# Editing an antibody Fv against a DUF2513 protein

The target, a DUF2513 domain-containing protein from Pseudomonadota: MKRDWDTVRDILTKLESLPSTDHYLSLGDFELTDVSDAYAISYHMELLIEAGLVEGKMSRVLGGGPINFTATRLTWTGHEFLSL

The starting Fv: VH: DVQLQESGPSLVKPSQTLSLTCSVTGDKISVPEWSWIRKFPGNRLEYMGYVFLGELTYYNPSLKSRISITRDTSKNQYYLDLNSVTTEDTATYYCANINLDYWGQGTLVTVSA VL: DIVLTQSPATLSVTPGNSVSLSCRASQSIDDDLHWYQQKSHESPRLLIKFANLLDSGIPSRFSGSGSGTDFTLSINSVETEDFGMYFCQQNNQDPVTFGGGTKLEIK

Backbone model:
């Protein structure tokens, strides 16, 4: 699966809009029309956490479906990336 | 917030199919994934499985041949079917999201002749 | 399946005292361990996710620690509303499993 910059921007923008660190995003906070959208969001979130742009945790695999997550905030690097 | 309510019969006879409905309401009505969990007498919890967008399912191997979890998006409802029940299937049944941070109130189902 | 063993099965405590509840996994589950409270006739309530992250709205007297196989839920200065059942749950590997529970009761 390739990185999609519109998906990255959507994730980072939604995290920037969270009112505090007591809030979080999960798959359910995204408009999902089908399973491929869920896999795409999950894939990008995992990459963004791995790259240090997002603070959060991936849920573990449940039967091979889309990996859910709890994403709490942008990191400093994530904010800088979004401003480009 | 999301609100969940289980409904269905409270008494089912052995060998029949136990059928339950989870009705979903609230701000996130189109939440894509729902699970079923049951709590046996004696406080043992068992994760039963989930359905995701009505397309992907996961079933606990202990139940795989007996369980079906489905979705009706037109009614915003999720269904559990557990066939060939025995008295050992007596439990309180909960629906919940896949992360298990939103739970319904639960419904007690007794399997008895 | 991953077995979660909770101990003790029952903990009797006088309100105001502090307690610790143990959950041990049969193999490493990293920090994929979550704690729930369930009072009589209520649904489970998430307290702590990922071993040590307090869920929103949960009192700060609750805390969690541990990783790998040994996990602890601590309640500092137990209050009367804290009595009930406590379950740990793992989602590191399929199937999701729960511990057998610890009953916290008034001494």
């Amino acid at each position: 699966m390739k990185r999609d910059w519109d998906t990255v921007r959507d994730i980072l923008t939604k995290l920037e809009s969270l009112p505090s660190t007591d809030h979080y995003l999960s798959l359910g906070d995204f408009e999902l029309t089908d399973v491929s959208d869920a896999y795409a969001i999950s894939y990008h979130m995992e990459l963004l956490i791995e790259a240090g742009l997002v603070e959060g945790k991936m849920s573990r695999v449940l039967g091979g479906g889309p990996i859910n997550f709890t994403a709490t905030r942008l990191t400093w690097t994530g904010h800088e990336f979004l401003s480009l | 917030d999301v609100q969940l309510q289980e409904s269905g019969p409270s008494l089912v006879k052995p060998s029949q199919t136990l059928s339950l409905t989870c009705s979903v309401t609230g701000d996130k009505i189109s939440v894509p994934e729902w699970s079923w969990i049951r709590k046996f007498p004696g406080n043992r919890l068992e994760y039963m499985g989930y359905v995701f967008l009505g397309e992907l399912t996961y079933y606990n191997p202990s139940l795989k041949s007996r369980i079906s979890i489905t979705r009706d998006t037109s009614k915003n409802q999720y269904y559990l079917d557990l066939n060939s029940v025995t008295t050992e299937d007596t439990a309180t049944y909960y629906c919940a999201n896949i992360n298990l941070d939103y739970w319904g109130q639960g419904t007690l189902v007794t399997v008895s002749a | 399946d991953i077995v979660l063993t909770q101990s003790p099965a029952t903990l009797s405590v006088t309100p105001g005292n502090s307690v610790s509840l143990s959950c041990r996994a049969s193999q490493s589950i990293d920090d994929d361990l979550h704690w729930y409270q369930q009072k009589s006739h209520e649904s489970p309530r998430l307290l702590i996710k990922f071993a040590n992250l307090l869920d929103s709205g949960i009192p700060s007297r609750f805390s969690g620690s541990g990783s790998g196989t040994d996990f602890t839920l601590s309640i500092n200065s137990v209050e009367t509303e804290d009595f009930g059942m406590y379950f740990c749950q793992q989602n590191n590997q399929d199937p999701v499993t729960f511990g057998g529970g610890t009953k916290l009761e008034i001494k």

The site spans a helical region around Leu27, Asp29, Val35 and Ala38, strands bearing Lys57 and Thr70, and the loop that runs from Ser59 through Pro66. At the start, the heavy chain's CDR-H2 lies against the helical region, while light-chain aspartates pair with Lys57 and Arg60.

Antibody residues carry H: or L: for heavy or light chain, and target residues have no prefix. Numbering is sequential along each chain and follows no antibody scheme. All structures and outcomes here are computed predictions, untested by experiment. Each candidate is built on and compared with the baseline, the best design up to that point.

## H:Ile29Thr and L:Asp32Tyr

Together, H:Ile29Thr and L:Asp32Tyr give a predicted gain. In CDR-L1, L:Asp32 forms a salt bridge with Arg60. The tyrosine gives that up, but lies against Ser59 and Arg60 and hydrogen bonds to the Met58 backbone. Elsewhere, H:Glu33 picks up a hydrogen bond to Asn68, and L:Asn92 one to Arg60.

Neither side chain at H:29, in CDR-H1, makes steady contact with the target. The tyrosine is therefore the more obvious explanation, though the edits are not tested separately. Both enter the baseline.

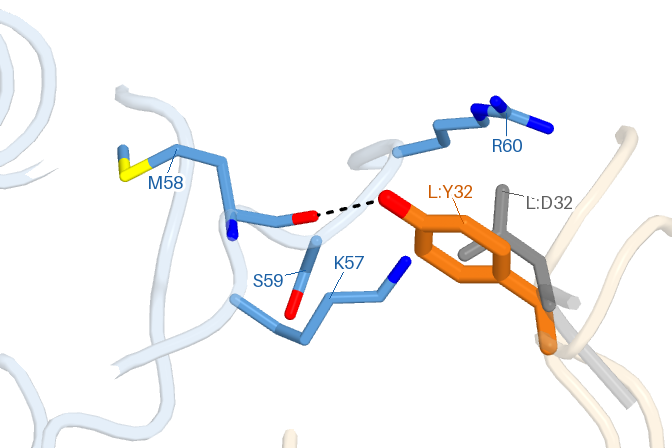
L:Asp32Tyr beside Lys57, Met58, Ser59 and Arg60, with the old side chain gray, the new one orange and target residues blue. In every panel, a dashed line is a polar contact in that particular model; a bond that most other predictions lack is treated as absent in the text.

## H:Phe52Asp

H:Phe52Asp produces a large predicted loss. The CDR-H2 phenylalanine rests on Leu27, Ala38 and Pro66, a nonpolar patch well suited to a ring. With aspartate, the complex cannot be placed with confidence, so there are no new contacts to interpret. A short, charged side chain is probably a poor match for this greasy surface. The baseline keeps phenylalanine.

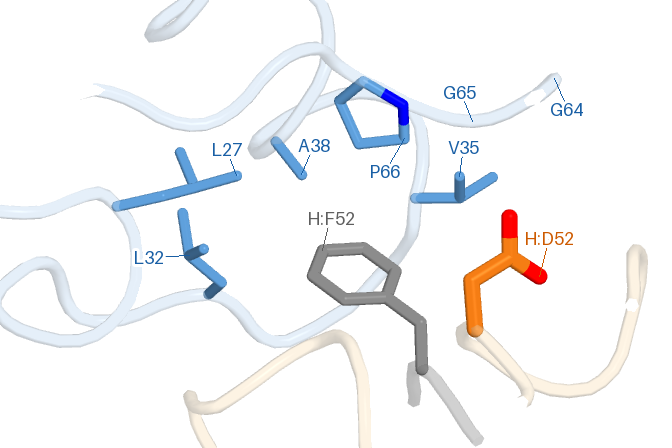
H:Phe52Asp with Leu27, Leu32, Val35, Ala38 and Pro66 of the target.

## L:Asn91Asp

With L:Asn91Asp, the result is a predicted gain. The CDR-L3 asparagine only grazes Ser59 and Arg60, whereas the aspartate settles against Val61, and H:Leu53 gains contact with Leu32. An extra negative charge may be welcome near this basic stretch of the target, but no new salt bridge appears, and the contacts do not fully explain the result. The edit is carried forward.

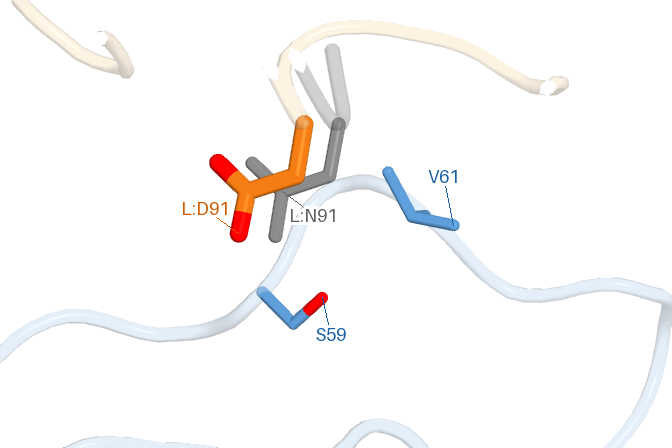
L:Asn91Asp near Ser59 and Val61.

## H:Leu56Tyr and L:Phe50Glu

Combining H:Leu56Tyr with L:Phe50Glu leads to a predicted loss. In CDR-H2, the leucine covers Val35 and Pro66; the tyrosine instead lies along Gly64 and Gly65, hydrogen bonding to the Gly65 backbone. In CDR-L2, the phenylalanine rests on Lys57 and Thr70, while the glutamate finds no steady partner, despite the nearby lysine.

L:Asn92 gains a backbone hydrogen bond with Arg60, but the salt bridge from L:Asp30 to Arg60 disappears, as do contacts with Asp22 and Tyr24. Either edit could be responsible, since each surrenders existing packing. Neither is kept.

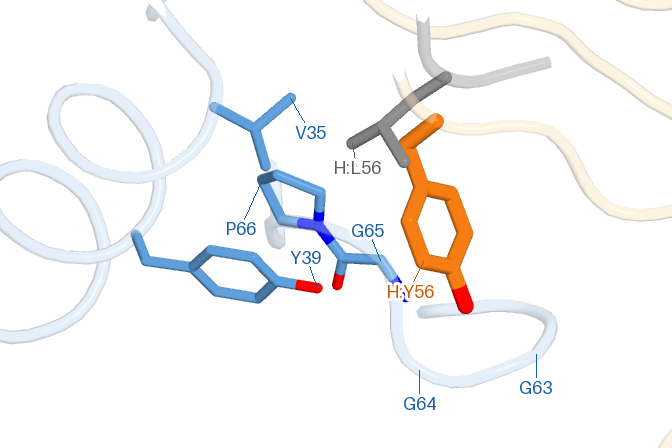
H:Leu56Tyr with Val35 and the loop from Gly63 to Pro66.

## H:Glu33Tyr and H:Tyr58His

The candidate carrying H:Glu33Tyr and H:Tyr58His shows essentially no predicted change. In CDR-H1, the tyrosine preserves the glutamate's hydrogen bond to the Gly28 backbone and adds packing on that residue. In CDR-H2, histidine touches Gly63 just as tyrosine does. However, H:Leu53 leaves Leu32, and L:Asp94 loses its hydrogen bonds to the backbone of Leu62 and Gly63. These shifts may offset one another, and the baseline stands.

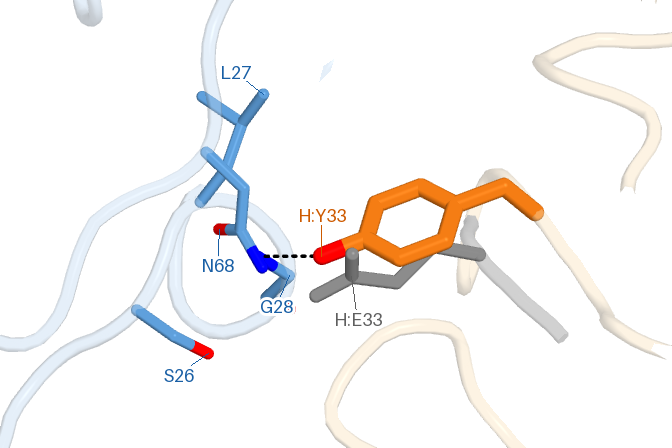
H:Glu33Tyr beside Ser26, Leu27, Gly28 and Asn68.

## H:Phe52Asp on the baseline with L:Asp91

Made in this background, H:Phe52Asp again gives a large predicted loss. This time the contacts can be read. Phenylalanine packs against Leu27, Leu32, Ala38 and Pro66, while aspartate merely brushes Tyr39, Gly65 and Pro66. Its neighbor H:Leu56 slips off Val35 and picks up Gly64, and H:Pro32 meets Leu27. The ring appears both to fill the patch and to help seat the rest of CDR-H2, so it stays.

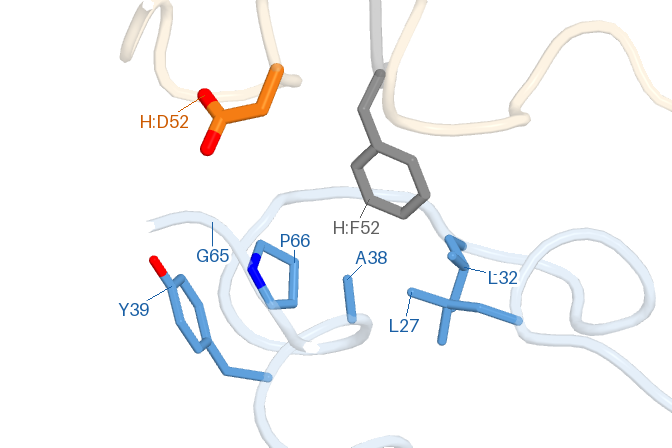
H:Phe52Asp among Leu27, Leu32, Ala38, Tyr39, Gly65 and Pro66.

## H:Leu53Phe and L:Asp31Gln

A large predicted loss follows from H:Leu53Phe with L:Asp31Gln. The larger CDR-H2 side chain keeps the leucine's contacts with Leu32, Asp34 and Val35 and also reaches Thr33. In CDR-L1, the neutral glutamine cannot replace the aspartate's salt bridge to Lys57 and makes no lasting contact.

H:Tyr50 gains a hydrogen bond to the Gly63 backbone, but H:Lys28 loses its salt bridge to Asp29, and packing on Gly28 and Gly63 is lost. The broken charge pairs are a plausible cause, although the bulkier ring may contribute. Both edits are dropped.

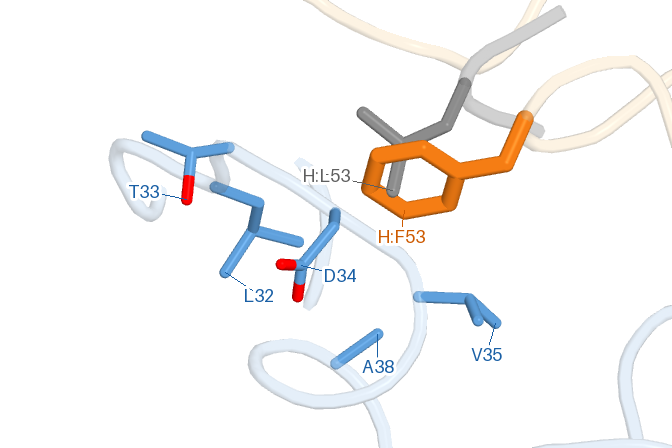
H:Leu53Phe with Leu32, Thr33, Asp34 and Val35.

## L:Tyr32Trp, L:Ser56Arg and L:Val96Trp

L:Tyr32Trp, L:Ser56Arg and L:Val96Trp add up to a predicted loss. Tryptophan at L:32 lies along Met58, Ser59 and Arg60, but lacks the tyrosine's contact with Lys57 and its hydrogen bond to the Met58 backbone. In CDR-L2, arginine trades the serine's hydrogen bond to Asp22 for packing on His23 and Tyr24. In CDR-L3, L:Val96 only skims Val61, whereas tryptophan reaches Leu62, as H:Tyr58 now does too.

Meanwhile, L:Asn92 lets go of Arg60, and L:Asp94 loses hold of Val61 and the Leu62 backbone. The added bulk seems to cost hydrogen bonds, but no single edit can be blamed. The baseline is unchanged.

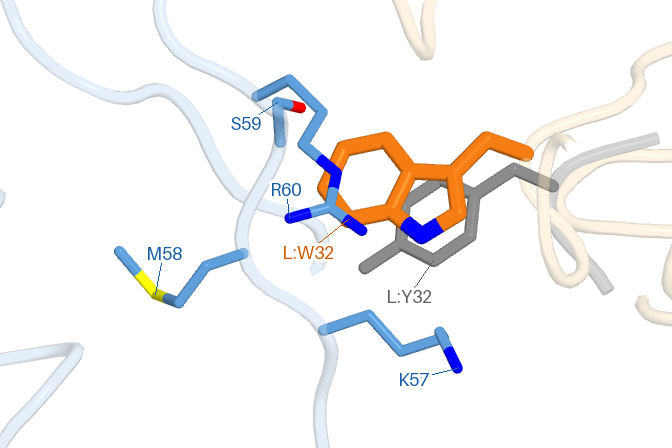
L:Tyr32Trp alongside Lys57, Met58, Ser59 and Arg60.

## L:Phe50His

On its own, L:Phe50His is a predicted loss. Histidine still touches Lys57 but no longer covers Thr70. Next door, the framework residue L:Lys49 leaves Tyr24, and H:Pro32 comes away from Gly28. The larger, less polar phenyl ring probably makes a better lid over the lysine's aliphatic stem and the threonine, and it is retained.

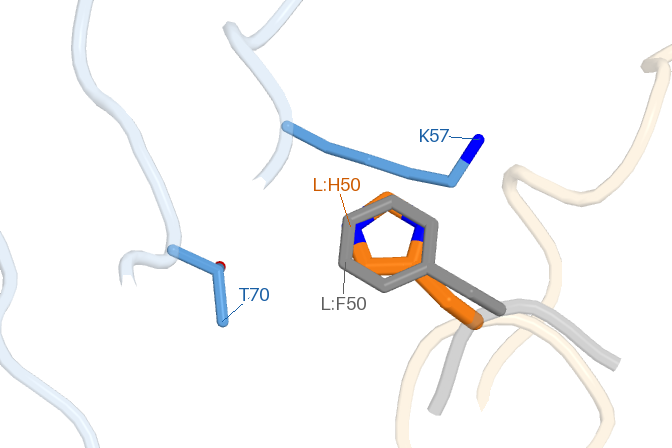
L:Phe50His next to Lys57 and Thr70.

## H:Leu53Ala, L:Asp31Ser and L:Phe50Asn

Making H:Leu53Ala, L:Asp31Ser and L:Phe50Asn at once brings a large predicted loss. Alanine retains Val35 but falls short of Leu32 and Asp34. Serine scarcely reaches Lys57, so that salt bridge is gone, and asparagine replaces the ring's packing on Lys57 and Thr70 with a hydrogen bond to Thr70. The pairing of H:Lys28 with Asp29 also breaks, and H:Pro32 leaves Gly28.

Each edit shrinks a contacting side chain, and their shares of the loss cannot be separated. None is adopted.

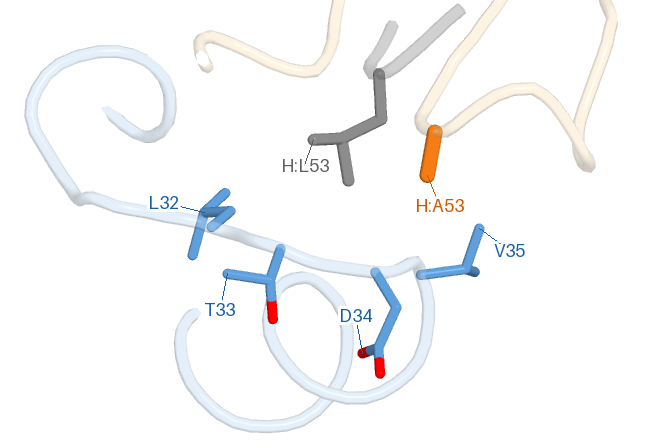
H:Leu53Ala with Leu32, Thr33, Asp34 and Val35.

## L:Tyr32Arg

L:Tyr32Arg comes out as a predicted loss. Arginine keeps the hydrogen bond to the Met58 backbone but loses the packing on Lys57, Ser59 and Arg60. L:Asp94 also releases Val61 and the Leu62 backbone, and L:Ser56 no longer packs against Asp22.

The Met58 bond alone is evidently not enough. Tyrosine likely suits the position because it combines that bond with a flat ring, and a positive charge near Lys57 and Arg60 may be a further liability. Tyrosine remains.

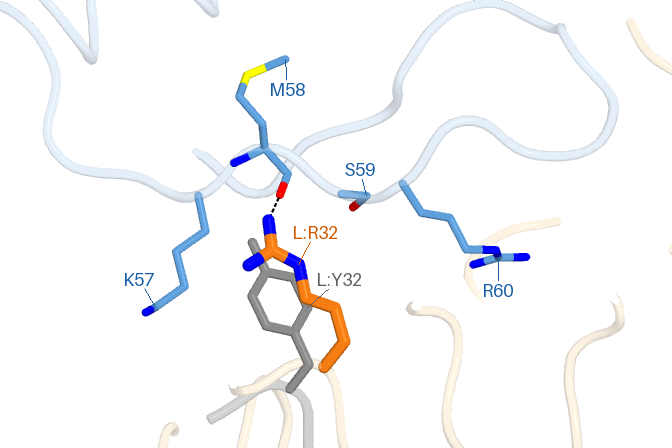
L:Tyr32Arg beside Lys57, Met58, Ser59 and Arg60.

## H:Tyr50Met

H:Tyr50Met yields a predicted gain. In the baseline, this CDR-H2 tyrosine hydrogen bonds to the Leu62 backbone. Methionine gives up the bond and packs against the leucine instead. The framework residue H:Tyr47 joins it, and H:Tyr58 shifts from Gly63 to Leu62.

The slimmer, flexible side chain probably lets Leu62 nestle into a nonpolar pocket, which seems to be worth more than the hydrogen bond. Methionine becomes part of the baseline.

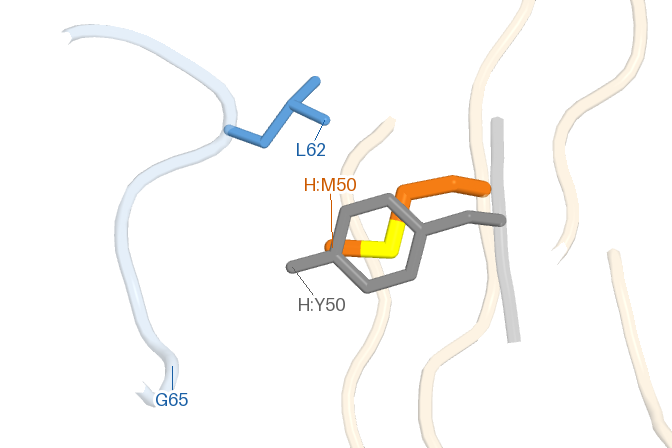
H:Tyr50Met with Leu62 and Gly65.

## L:Asp30Glu and L:Phe50Asn

Pairing L:Asp30Glu with L:Phe50Asn results in a large predicted loss. The longer acid in CDR-L1 keeps the salt bridge to Arg60, but the asparagine hardly engages Lys57 or Thr70. Some packing appears on Leu32, Met58 and Gly63, while H:Met50 and H:Tyr58 lose Leu62 and L:Asn92 loses its hydrogen bond to Arg60.

Removing the ring is the likelier cause, given the result with histidine at L:50, though the glutamate could also shift the loop. Neither edit is retained.

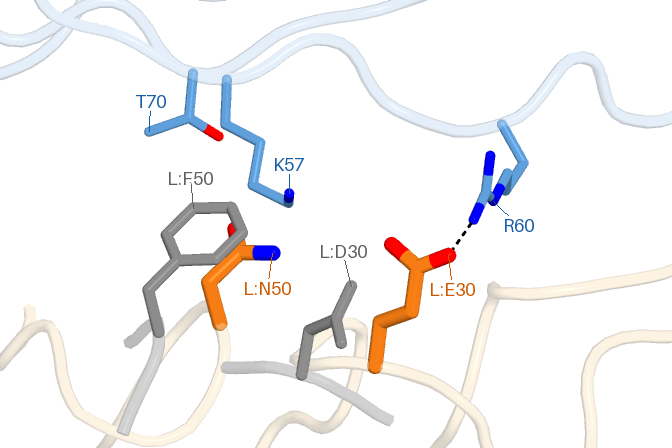
L:Phe50Asn and L:Asp30Glu with Lys57, Arg60 and Thr70.

## H:Ile98Glu

For H:Ile98Glu, the outcome is a predicted loss. The CDR-H3 isoleucine packs against Leu62. Glutamate instead hydrogen bonds to Ser26, Asn68 and the Gly28 backbone. H:Pro32 gains Leu27 and Leu32, while L:Val96 loses Val61. In this background, the new polar contacts may not repay the lost packing and the cost of taking a carboxylate out of water. The baseline keeps isoleucine.

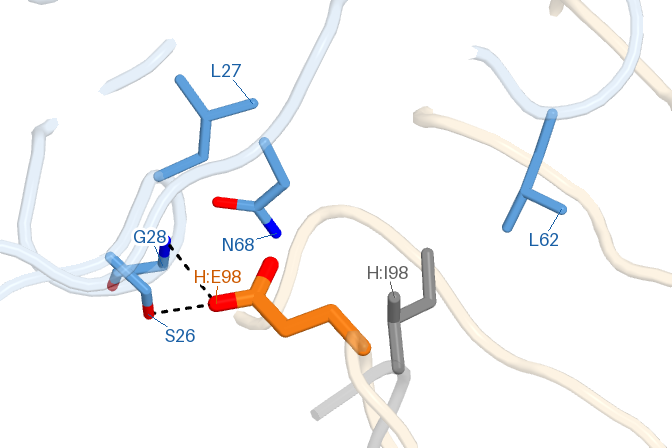
H:Ile98Glu among Ser26, Leu27, Gly28, Leu62 and Asn68.

## H:Trp34Val, H:Ile98Glu and L:Leu33Ile

Taken together, H:Trp34Val, H:Ile98Glu and L:Leu33Ile deliver a predicted gain. The glutamate again leaves Leu62, now hydrogen bonding only to the Gly28 backbone, and H:Phe52 extends its packing to Val35. Neither H:34 in CDR-H1 nor L:33 in CDR-L1 touches the target steadily, before or after.

Since the glutamate alone gives a loss, one or both of its companions must account for the reversal. They may alter how the loops are supported, but the contacts do not reveal the mechanism. All three are carried forward.

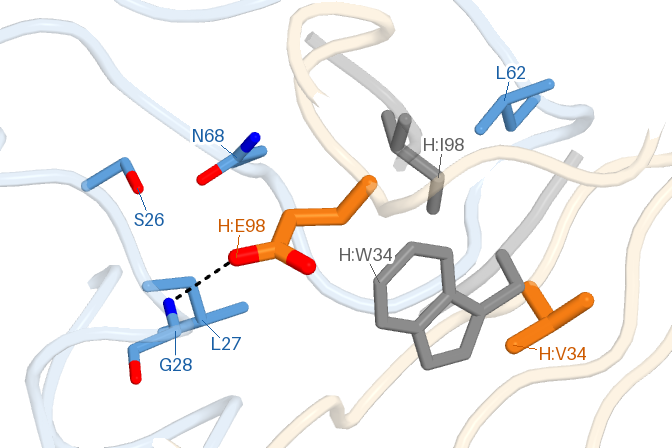
H:Ile98Glu and H:Trp34Val with Ser26, Leu27, Gly28, Leu62 and Asn68.

## The resulting design

That candidate is the best overall, with a large predicted gain over the start and a confidently modelled interface. It carries H:Ile29Thr, H:Trp34Val, H:Tyr50Met, H:Ile98Glu, L:Asp32Tyr, L:Leu33Ile and L:Asn91Asp.

Its sequence: VH: DVQLQESGPSLVKPSQTLSLTCSVTGDKTSVPEVSWIRKFPGNRLEYMGMVFLGELTYYNPSLKSRISITRDTSKNQYYLDLNSVTTEDTATYYCANENLDYWGQGTLVTVSA VL: DIVLTQSPATLSVTPGNSVSLSCRASQSIDDYIHWYQQKSHESPRLLIKFANLLDSGIPSRFSGSGSGTDFTLSINSVETEDFGMYFCQQDNQDPVTFGGGTKLEIK

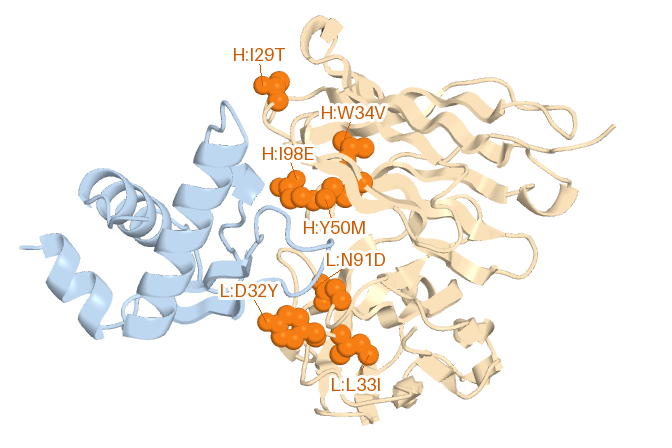
The whole final complex, with the target pale blue, the binder pale orange and side chains that differ from the start as orange spheres.

## What this target wants from a binder

The predictions favor nonpolar side chains in two places. The patch formed by Leu27, Val35, Ala38 and Pro66 suits phenylalanine at H:52, flanked by leucines at H:53 and H:56. Leu62 suits a pocket built from methionine at H:50 and tyrosines at H:47 and H:58.

Around Lys57 and Arg60, they favor rings alongside acids: phenylalanine at L:50, tyrosine at L:32, and aspartates at L:30 and L:31. Aspartate is also preferred to asparagine at L:91. The best design further keeps H:Lys28 paired with Asp29, L:Asp94 bonded to the backbone of Leu62 and Gly63, and H:Asn99 and H:Asp101 bonded to Ser26, Asn68 and Tyr24.

The clearest things to avoid are aspartate at H:52, a more polar residue at L:50 and arginine at L:32. Neutralizing L:31 and resizing H:53 also look unfavorable, though they are only tested together. An added hydrogen bond does not reliably make up for lost packing, and glutamate at H:98 is favored only in the company of edits to residues that make no steady contact with the target.